Engineer: The target is a lytic transglycosylase domain-containing protein from Acidithiobacillaceae, with this sequence: MIPLPVCETAAAIYYHEPVIILRAIAKVEGGWRGARVQDANGTADHGLMQINSVWRPVLHREGWRMHSVQWHDCASTFVGAWILRQELNQAHNFWLGVAWYQSRNPVYGVPFAHKVYRAAQEITDGSKR

The starting nanobody, numbered sequentially along its chain, is: QVQLQESGGGLVQPGGSLTLSCAASGYTFSLYIMGWFRQAPGKENEGVAAISTDGSRTTYADSVKGRFTISRDNAKDTVYLRMNSLKPEDTAIYYCASLRYRHGRGEITYYWGQGTQVTVSS

In silico complex, binder last:
């Protein structure tokens, strides 16, 4: 089993993202190894990074199985970081890209981005104490 | 067979310096991200520093920024961690780790060492 900090650090390097943001997203999403959380629209969120089942066909094309994303923190971390990179590239603004990780609808995406920002601050403040 | 061998740990007084080395063998070192990680008693593993395959990108934990420097020498298959201004809270076992992710293949390959103890105490 690969330790989560190894996965987070590697994914951050691979996708050119701040490692603290990946940790903050995981915290705000509230996922865990093995998680499968049903949504009202018939989809589900999987694993540590809460990857939605709408991504399944794209992930399959990229060589990932949703089972791995659900049950392996490293797979969940790399897939989550890849998704964030797609959104960052399209948004052309860092915090808009973070918002789009959750939703392109600003009613949902903007509050998510604020939560991620605060979680990143809490993690940083806690590590200094 | 793959080996990652850390060295350079030891006992040092607060404010002191150490340089850790990690010699890699048995695989193509230059294709892997390298990182240093640490575990103090009663704490979770913490990422300390990491460096991209070509050395062009580095990242550091906030707790070590400005004090620690990661570097790599792909001709010698070695990664280094230069640690300055050491504090008692830096006391931990330090591990080097090697990770390659092949996007499009869903493959993650990683290796890690046995660790080297760093103790910062009066």
């Amino acid at each position: 089993m690969i330790p989560l900090p190894v996965c987070e650090t590697a994914a951050a390097i691979y996708y050119h993202e701040p490692v603290i943001i990946l940790r903050a997203i995981a915290k705000v999403e509230g996922g865990w190894r093995g998680a499968r959380v049903q949504d009202a629209n018939g989809t589900a969120d999987h694993g540590l990074m809460q990857i939605n089942s709408v991504w399944r066909p794209v992930l399959h094309r990229e060589g990932w199985r949703m089972h791995s994303v659900q049950w392996h923190d490293c797979a969940s971390t790399f897939v989550g970081a890849w998704i964030l990179r797609q959104e960052l590239n399209q948004a052309h603004n860092f915090w808009l890209g973070v918002a789009w990780y959750q939703s392109r609808n600003p009613v949902y995406g903007v509050p998510f981005a604020h939560k991620v920002y605060r979680a990143a601050q809490e993690i940083t403040d806690g590590s200094k104490r | 067979q793959v080996q990652l061998q850390e060295s350079g740990g030891g006992l040092v007084q607060p404010g002191g310096s150490l340089t850790l080395s990690c010699a890699a063998s048995g695989y193509t070192f230059s294709l892997y991200i390298m990182g240093w990680f640490r575990q103090a008693p009663g704490k979770e593993n913490e990422g300390v520093a990491a460096i991209s395959t070509d050395g062009s990108r580095t990242t550091y934990a906030d707790s070590v920024k400005g004090r620690f420097t990661i570097s790599r020498d792909n001709a010698k298959d070695t990664v280094y961690l230069r640690m300055n201004s050491l504090k008692p809270e830096d006391t931990a076992i330090y591990y080097c780790a090697s990770l390659r992710y092949r996007h499009g293949r869903g493959e993650i390959t990683y290796y890690w060492g046995q660790g080297t103890q760093v103790t910062v105490s009066s």

Analyst: All structures and binding outcomes here come from prediction, not measurement.

Engineer: Does changing the binder's tyrosine 110 to phenylalanine, in CDR3, gain binding?

Analyst: Yes, a gain is predicted, so this variant becomes the parent. The ring keeps the target's Ile2 and Pro3 and adds Val6, while binder Phe37 reaches Pro3. Removing the hydroxyl probably suits this nonpolar patch.

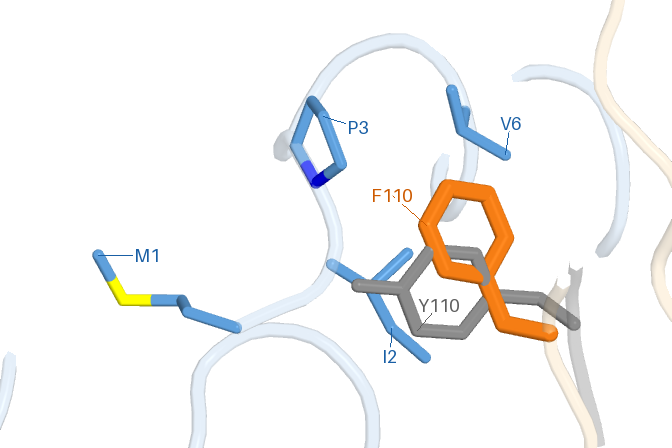
Tyrosine 110 to phenylalanine near target Ile2, Pro3 and Val6, with the old side chain gray, the new orange and the target blue. Throughout, dashed lines are the polar contacts of just the one model drawn; the discussion ignores those that don't recur across predictions.

Engineer: What is expected from phenylalanine 110 to aspartate?

Analyst: Probably greatly diminished binding. Aspartate retains only target Ile2, and binder Leu99 loses target Phe78. A short, charged side chain seems a poor cover for this greasy surface.

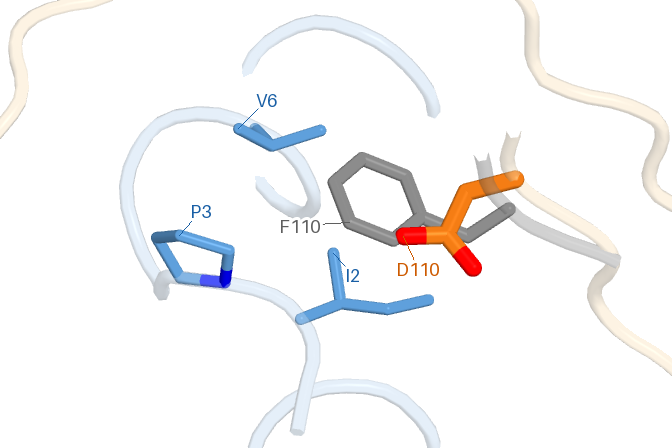
Phenylalanine 110 to aspartate, with target Ile2, Pro3 and Val6.

Engineer: Does isoleucine 33 to valine, in CDR1, reduce affinity?

Analyst: No, it raises predicted affinity and is carried forward. Valine keeps target Ile13 and trades Ala10 for Tyr14, which also gains a backbone hydrogen bond from binder Tyr101. The smaller side chain may let this helix settle closer.

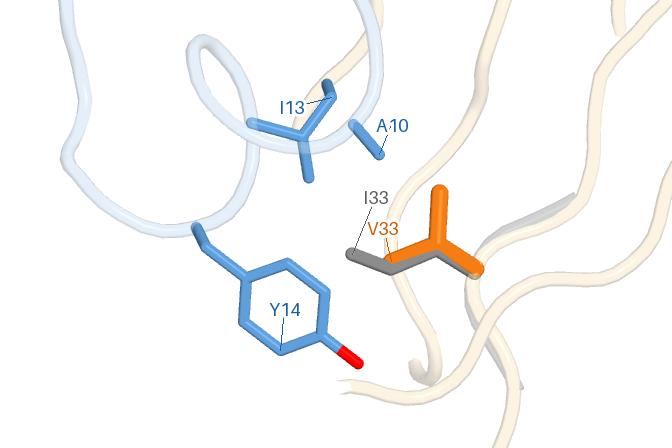
Isoleucine 33 to valine, with target Ala10, Ile13 and Tyr14.

Engineer: Would binding be better or worse after threonine 59 to methionine, leucine 99 to valine and glycine 106 to isoleucine?

Analyst: Much worse, the prediction says. In CDR2, Met59 adds target Ala12 alongside Ile13. In CDR3, Ile106 meets target Ser68, but Val99 falls short of Phe78, and binder Tyr101 loses target Trp64. Disturbed aromatic packing may be responsible, though no single change can be blamed.

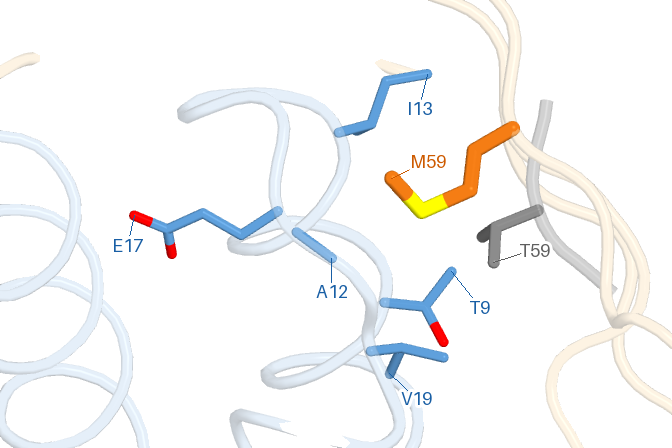
Threonine 59 to methionine, with target Thr9, Ala12, Ile13 and Val19.

Engineer: Following arginine 57 to tyrosine and leucine 99 to tyrosine, how does the binder compare with the parent?

Analyst: It is predicted to bind far worse, with no reliable placement on the target. In the parent, CDR2's Arg57 hydrogen-bonds to target His16 and the Ile13 backbone, while Leu99 sits against Ala10 and Phe78. Either ring might disrupt that fit.

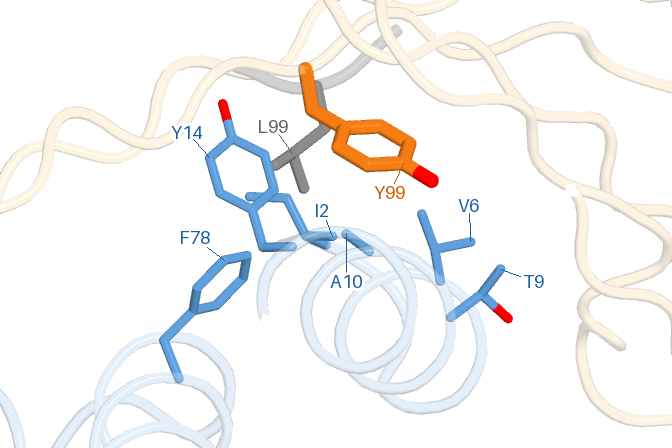
Leucine 99 to tyrosine, with target Ala10, Tyr14 and Phe78.

Engineer: Characterise the effect of leucine 31 to serine, in CDR1.

Analyst: Neutral: predicted binding is about the same, and the parent stays. Both residues only graze target Tyr14, so this position seems peripheral.

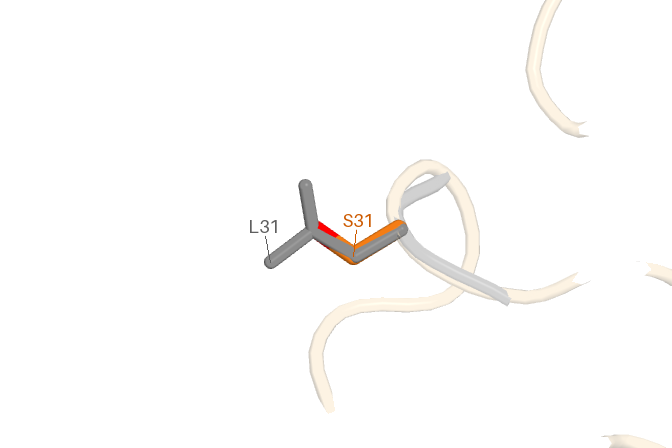
Leucine 31 to serine, with no target residue close enough to draw.

Engineer: Is arginine 100 to serine, in CDR3, a gain-of-binding variant?

Analyst: No, a large loss is predicted. Arginine merely brushes target Tyr14, and serine makes no lasting contact. Neighbouring binder Tyr101 loses its backbone hydrogen bond to Tyr14, so arginine may support the loop's shape.

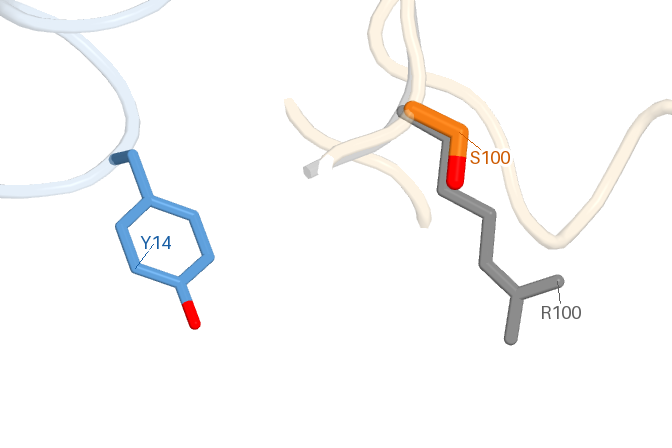
Arginine 100 to serine, with target Tyr14.

Engineer: What is the expected outcome of threonine 59 to asparagine, tyrosine 101 to leucine and glutamate 107 to lysine?

Analyst: Probably improved binding, and all three are kept. Asn59 holds target Ile13, adds Val19 and hydrogen-bonds to the Thr9 backbone. Leu101 gives up tyrosine's hydrogen bonds to target Tyr15 and Trp64, but keeps the backbone bond to Tyr14 and the packing against Tyr14, Trp64 and Phe78. Position 107 has no stable contact either way. Credit cannot be divided, but the tyrosine hydroxyl appears dispensable here.

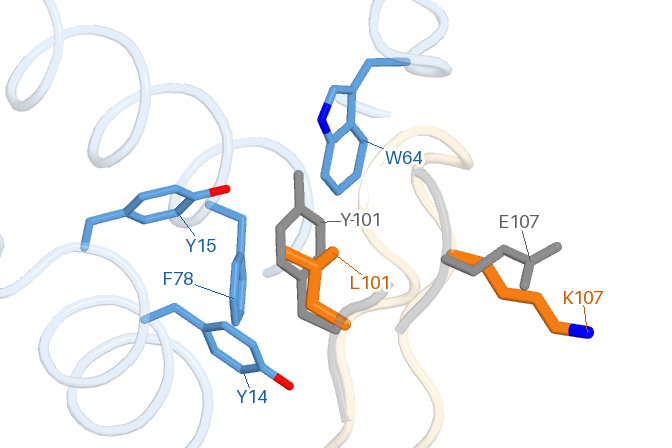
Tyrosine 101 to leucine and glutamate 107 to lysine, with target Tyr14, Tyr15, Trp64 and Phe78.

Engineer: Do arginine 102 to leucine and arginine 105 to glutamine, both in CDR3, reduce affinity?

Analyst: No, predicted affinity rises, giving a new parent. Position 102 stays clear of the target, and 105 still only skims its Glu62 and Gly63. Binder Gly106 gains a backbone-to-backbone hydrogen bond with Gly63, suggesting an indirect effect through the loop.

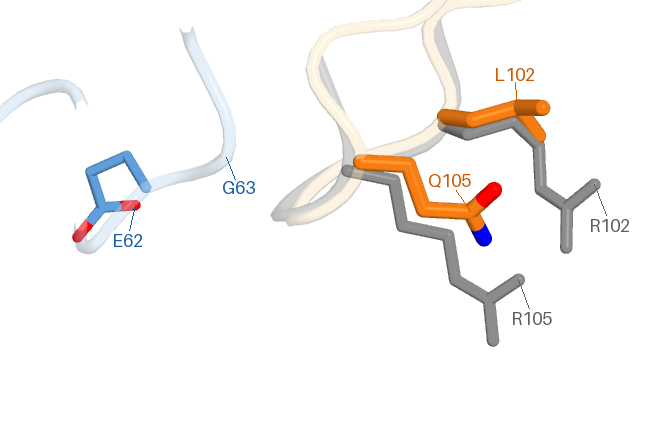
Arginine 102 to leucine and arginine 105 to glutamine, with target Glu62 and Gly63.

Engineer: Is binding better or worse after alanine 50 to histidine, arginine 57 to phenylalanine and glycine 106 to methionine?

Analyst: Far worse in the model, which finds no dependable bound arrangement. In the parent, CDR2's Ala50 nestles against target Thr9 and Ile13, while Arg57 and Gly106 bond to the target's backbone. Crowding or lost hydrogen bonds could explain it, but the culprit is unresolved.

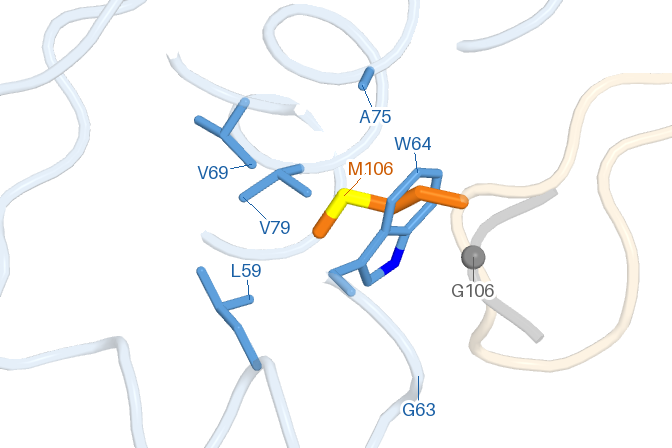
Glycine 106 to methionine, overlaid on the parent's pose, with target Gly63, Trp64, Ala75 and Val79.

Engineer: How does glycine 106 to leucine alone compare with the parent?

Analyst: It is predicted to bind much worse. Leucine reaches target Trp64, Ala75 and Val79, but the Gly63 backbone bond disappears, and binder Leu101 and Ile108 both lose Trp64. The new side chain appears to displace more useful packing.

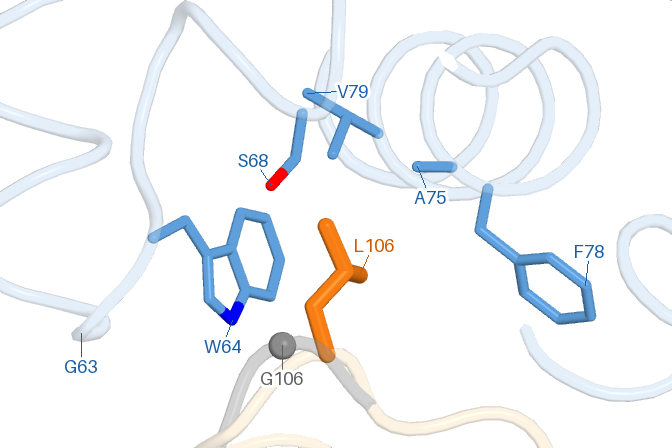
Glycine 106 to leucine, with target Gly63, Trp64, Ala75 and Val79.

Engineer: Characterise isoleucine 108 to threonine, in CDR3.

Analyst: Strongly unfavourable: predicted binding suffers. Isoleucine touches target Ile2, Trp64, Cys74 and Phe78, whereas threonine keeps only Phe78. It is probably too small and polar for this hydrophobic pocket.

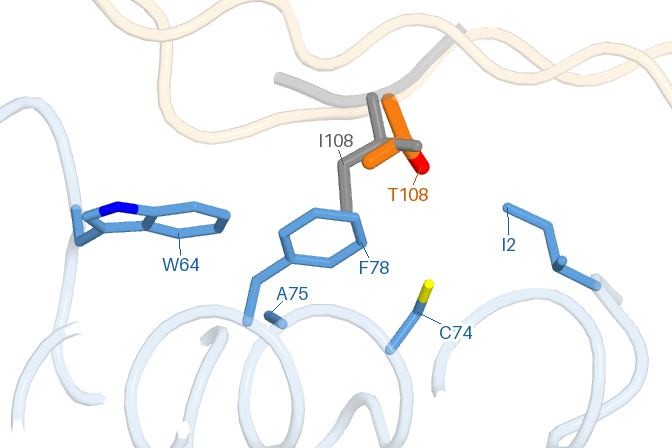
Isoleucine 108 to threonine, with target Ile2, Trp64, Cys74 and Phe78.

Engineer: Does glycine 106 to serine gain binding?

Analyst: No, it loses binding in the prediction, though less than leucine does. Serine hydrogen-bonds to target Trp64 and the backbone of Glu62 and Gly63, yet binder Ile108 again loses Trp64. Even a small side chain seems to intrude.

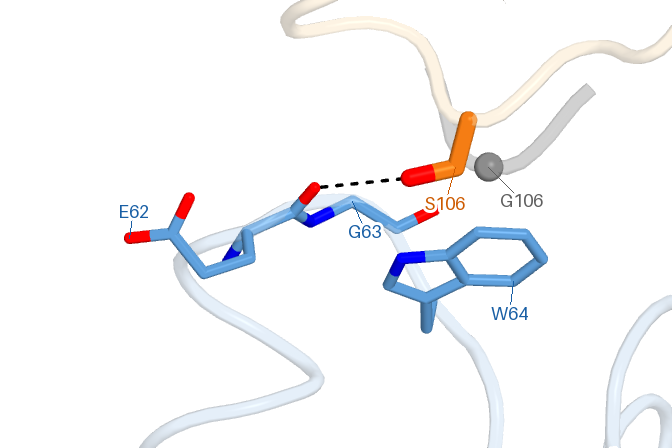
Glycine 106 to serine, with target Glu62, Gly63 and Trp64.

Engineer: What is expected from leucine 101 to proline?

Analyst: Probably sharply diminished binding. Proline keeps target Tyr14 and Phe78 but loses Trp64 and the backbone bond to Tyr14. Farther away, binder Asn59 and Asp62 lose their hydrogen bonds to target Thr9 and Thr124. Proline has no amide hydrogen and restricts the backbone, which may shift the whole fit.

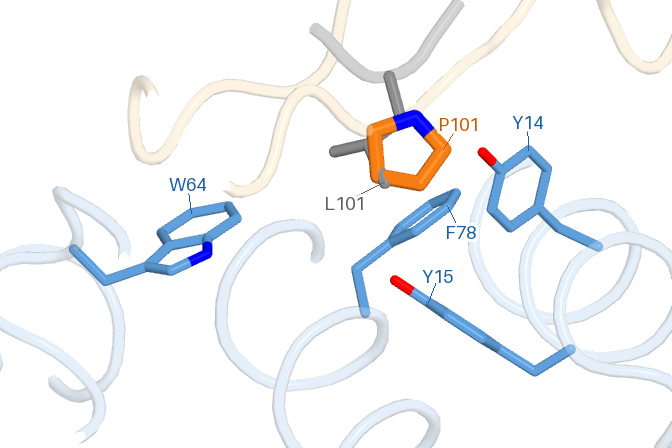
Leucine 101 to proline, with target Tyr14, Trp64 and Phe78.

Engineer: Do isoleucine 51 to valine, arginine 57 to lysine and arginine 100 to lysine reduce affinity?

Analyst: Yes, they reduce predicted affinity. Binder positions 51 and 100 remain marginal to the interface. Lys57 still lies against target His16 but lacks arginine's bond to the Ile13 backbone. That loss is a plausible cause, though it is not isolated.

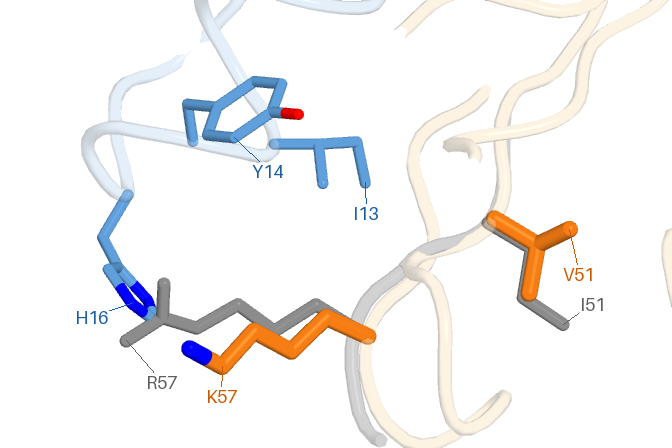
Arginine 57 to lysine and isoleucine 51 to valine, with target Ile13, Tyr14 and His16.

Engineer: Which design comes out best overall?

Analyst: The parent carrying Val33, Asn59, Leu101, Leu102, Gln105, Lys107 and Phe110. It is predicted to bind far better than the start, with a confidently modelled interface.

Its sequence is: QVQLQESGGGLVQPGGSLTLSCAASGYTFSLYVMGWFRQAPGKENEGVAAISTDGSRTNYADSVKGRFTISRDNAKDTVYLRMNSLKPEDTAIYYCASLRLLHGQGKITFYWGQGTQVTVSS

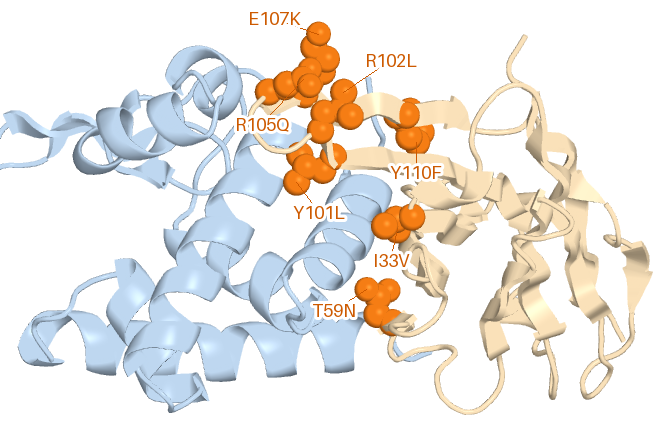
The final complex, with the target pale blue, the binder pale orange and side chains that differ from the start as orange spheres.

Engineer: What does this target want from a binder?

Analyst: The predictions favor well-fitted hydrophobic side chains. Binder Phe110 and framework Phe37 cover the target's patch around Pro3 and Val6. Leu99, Leu101 and Ile108 surround target Phe78, with the latter two also holding Trp64. Compact Val33 and Ala50 lie along the target helix bearing Ile13.

They also favor hydrogen bonds to the target's backbone: from Arg57 to Ile13, Asn59 to Thr9, Leu101 to Tyr14 and Gly106 to Gly63. Binder Arg100 seems worth keeping despite its minimal contact.

They disfavor charge at 110, a small polar residue at 108, proline at 101 and every side chain tried at 106. Replacing Arg57 or Leu99 also fares poorly, though only tested in combinations. New contacts seem not to pay when they cost the existing packing on target Trp64.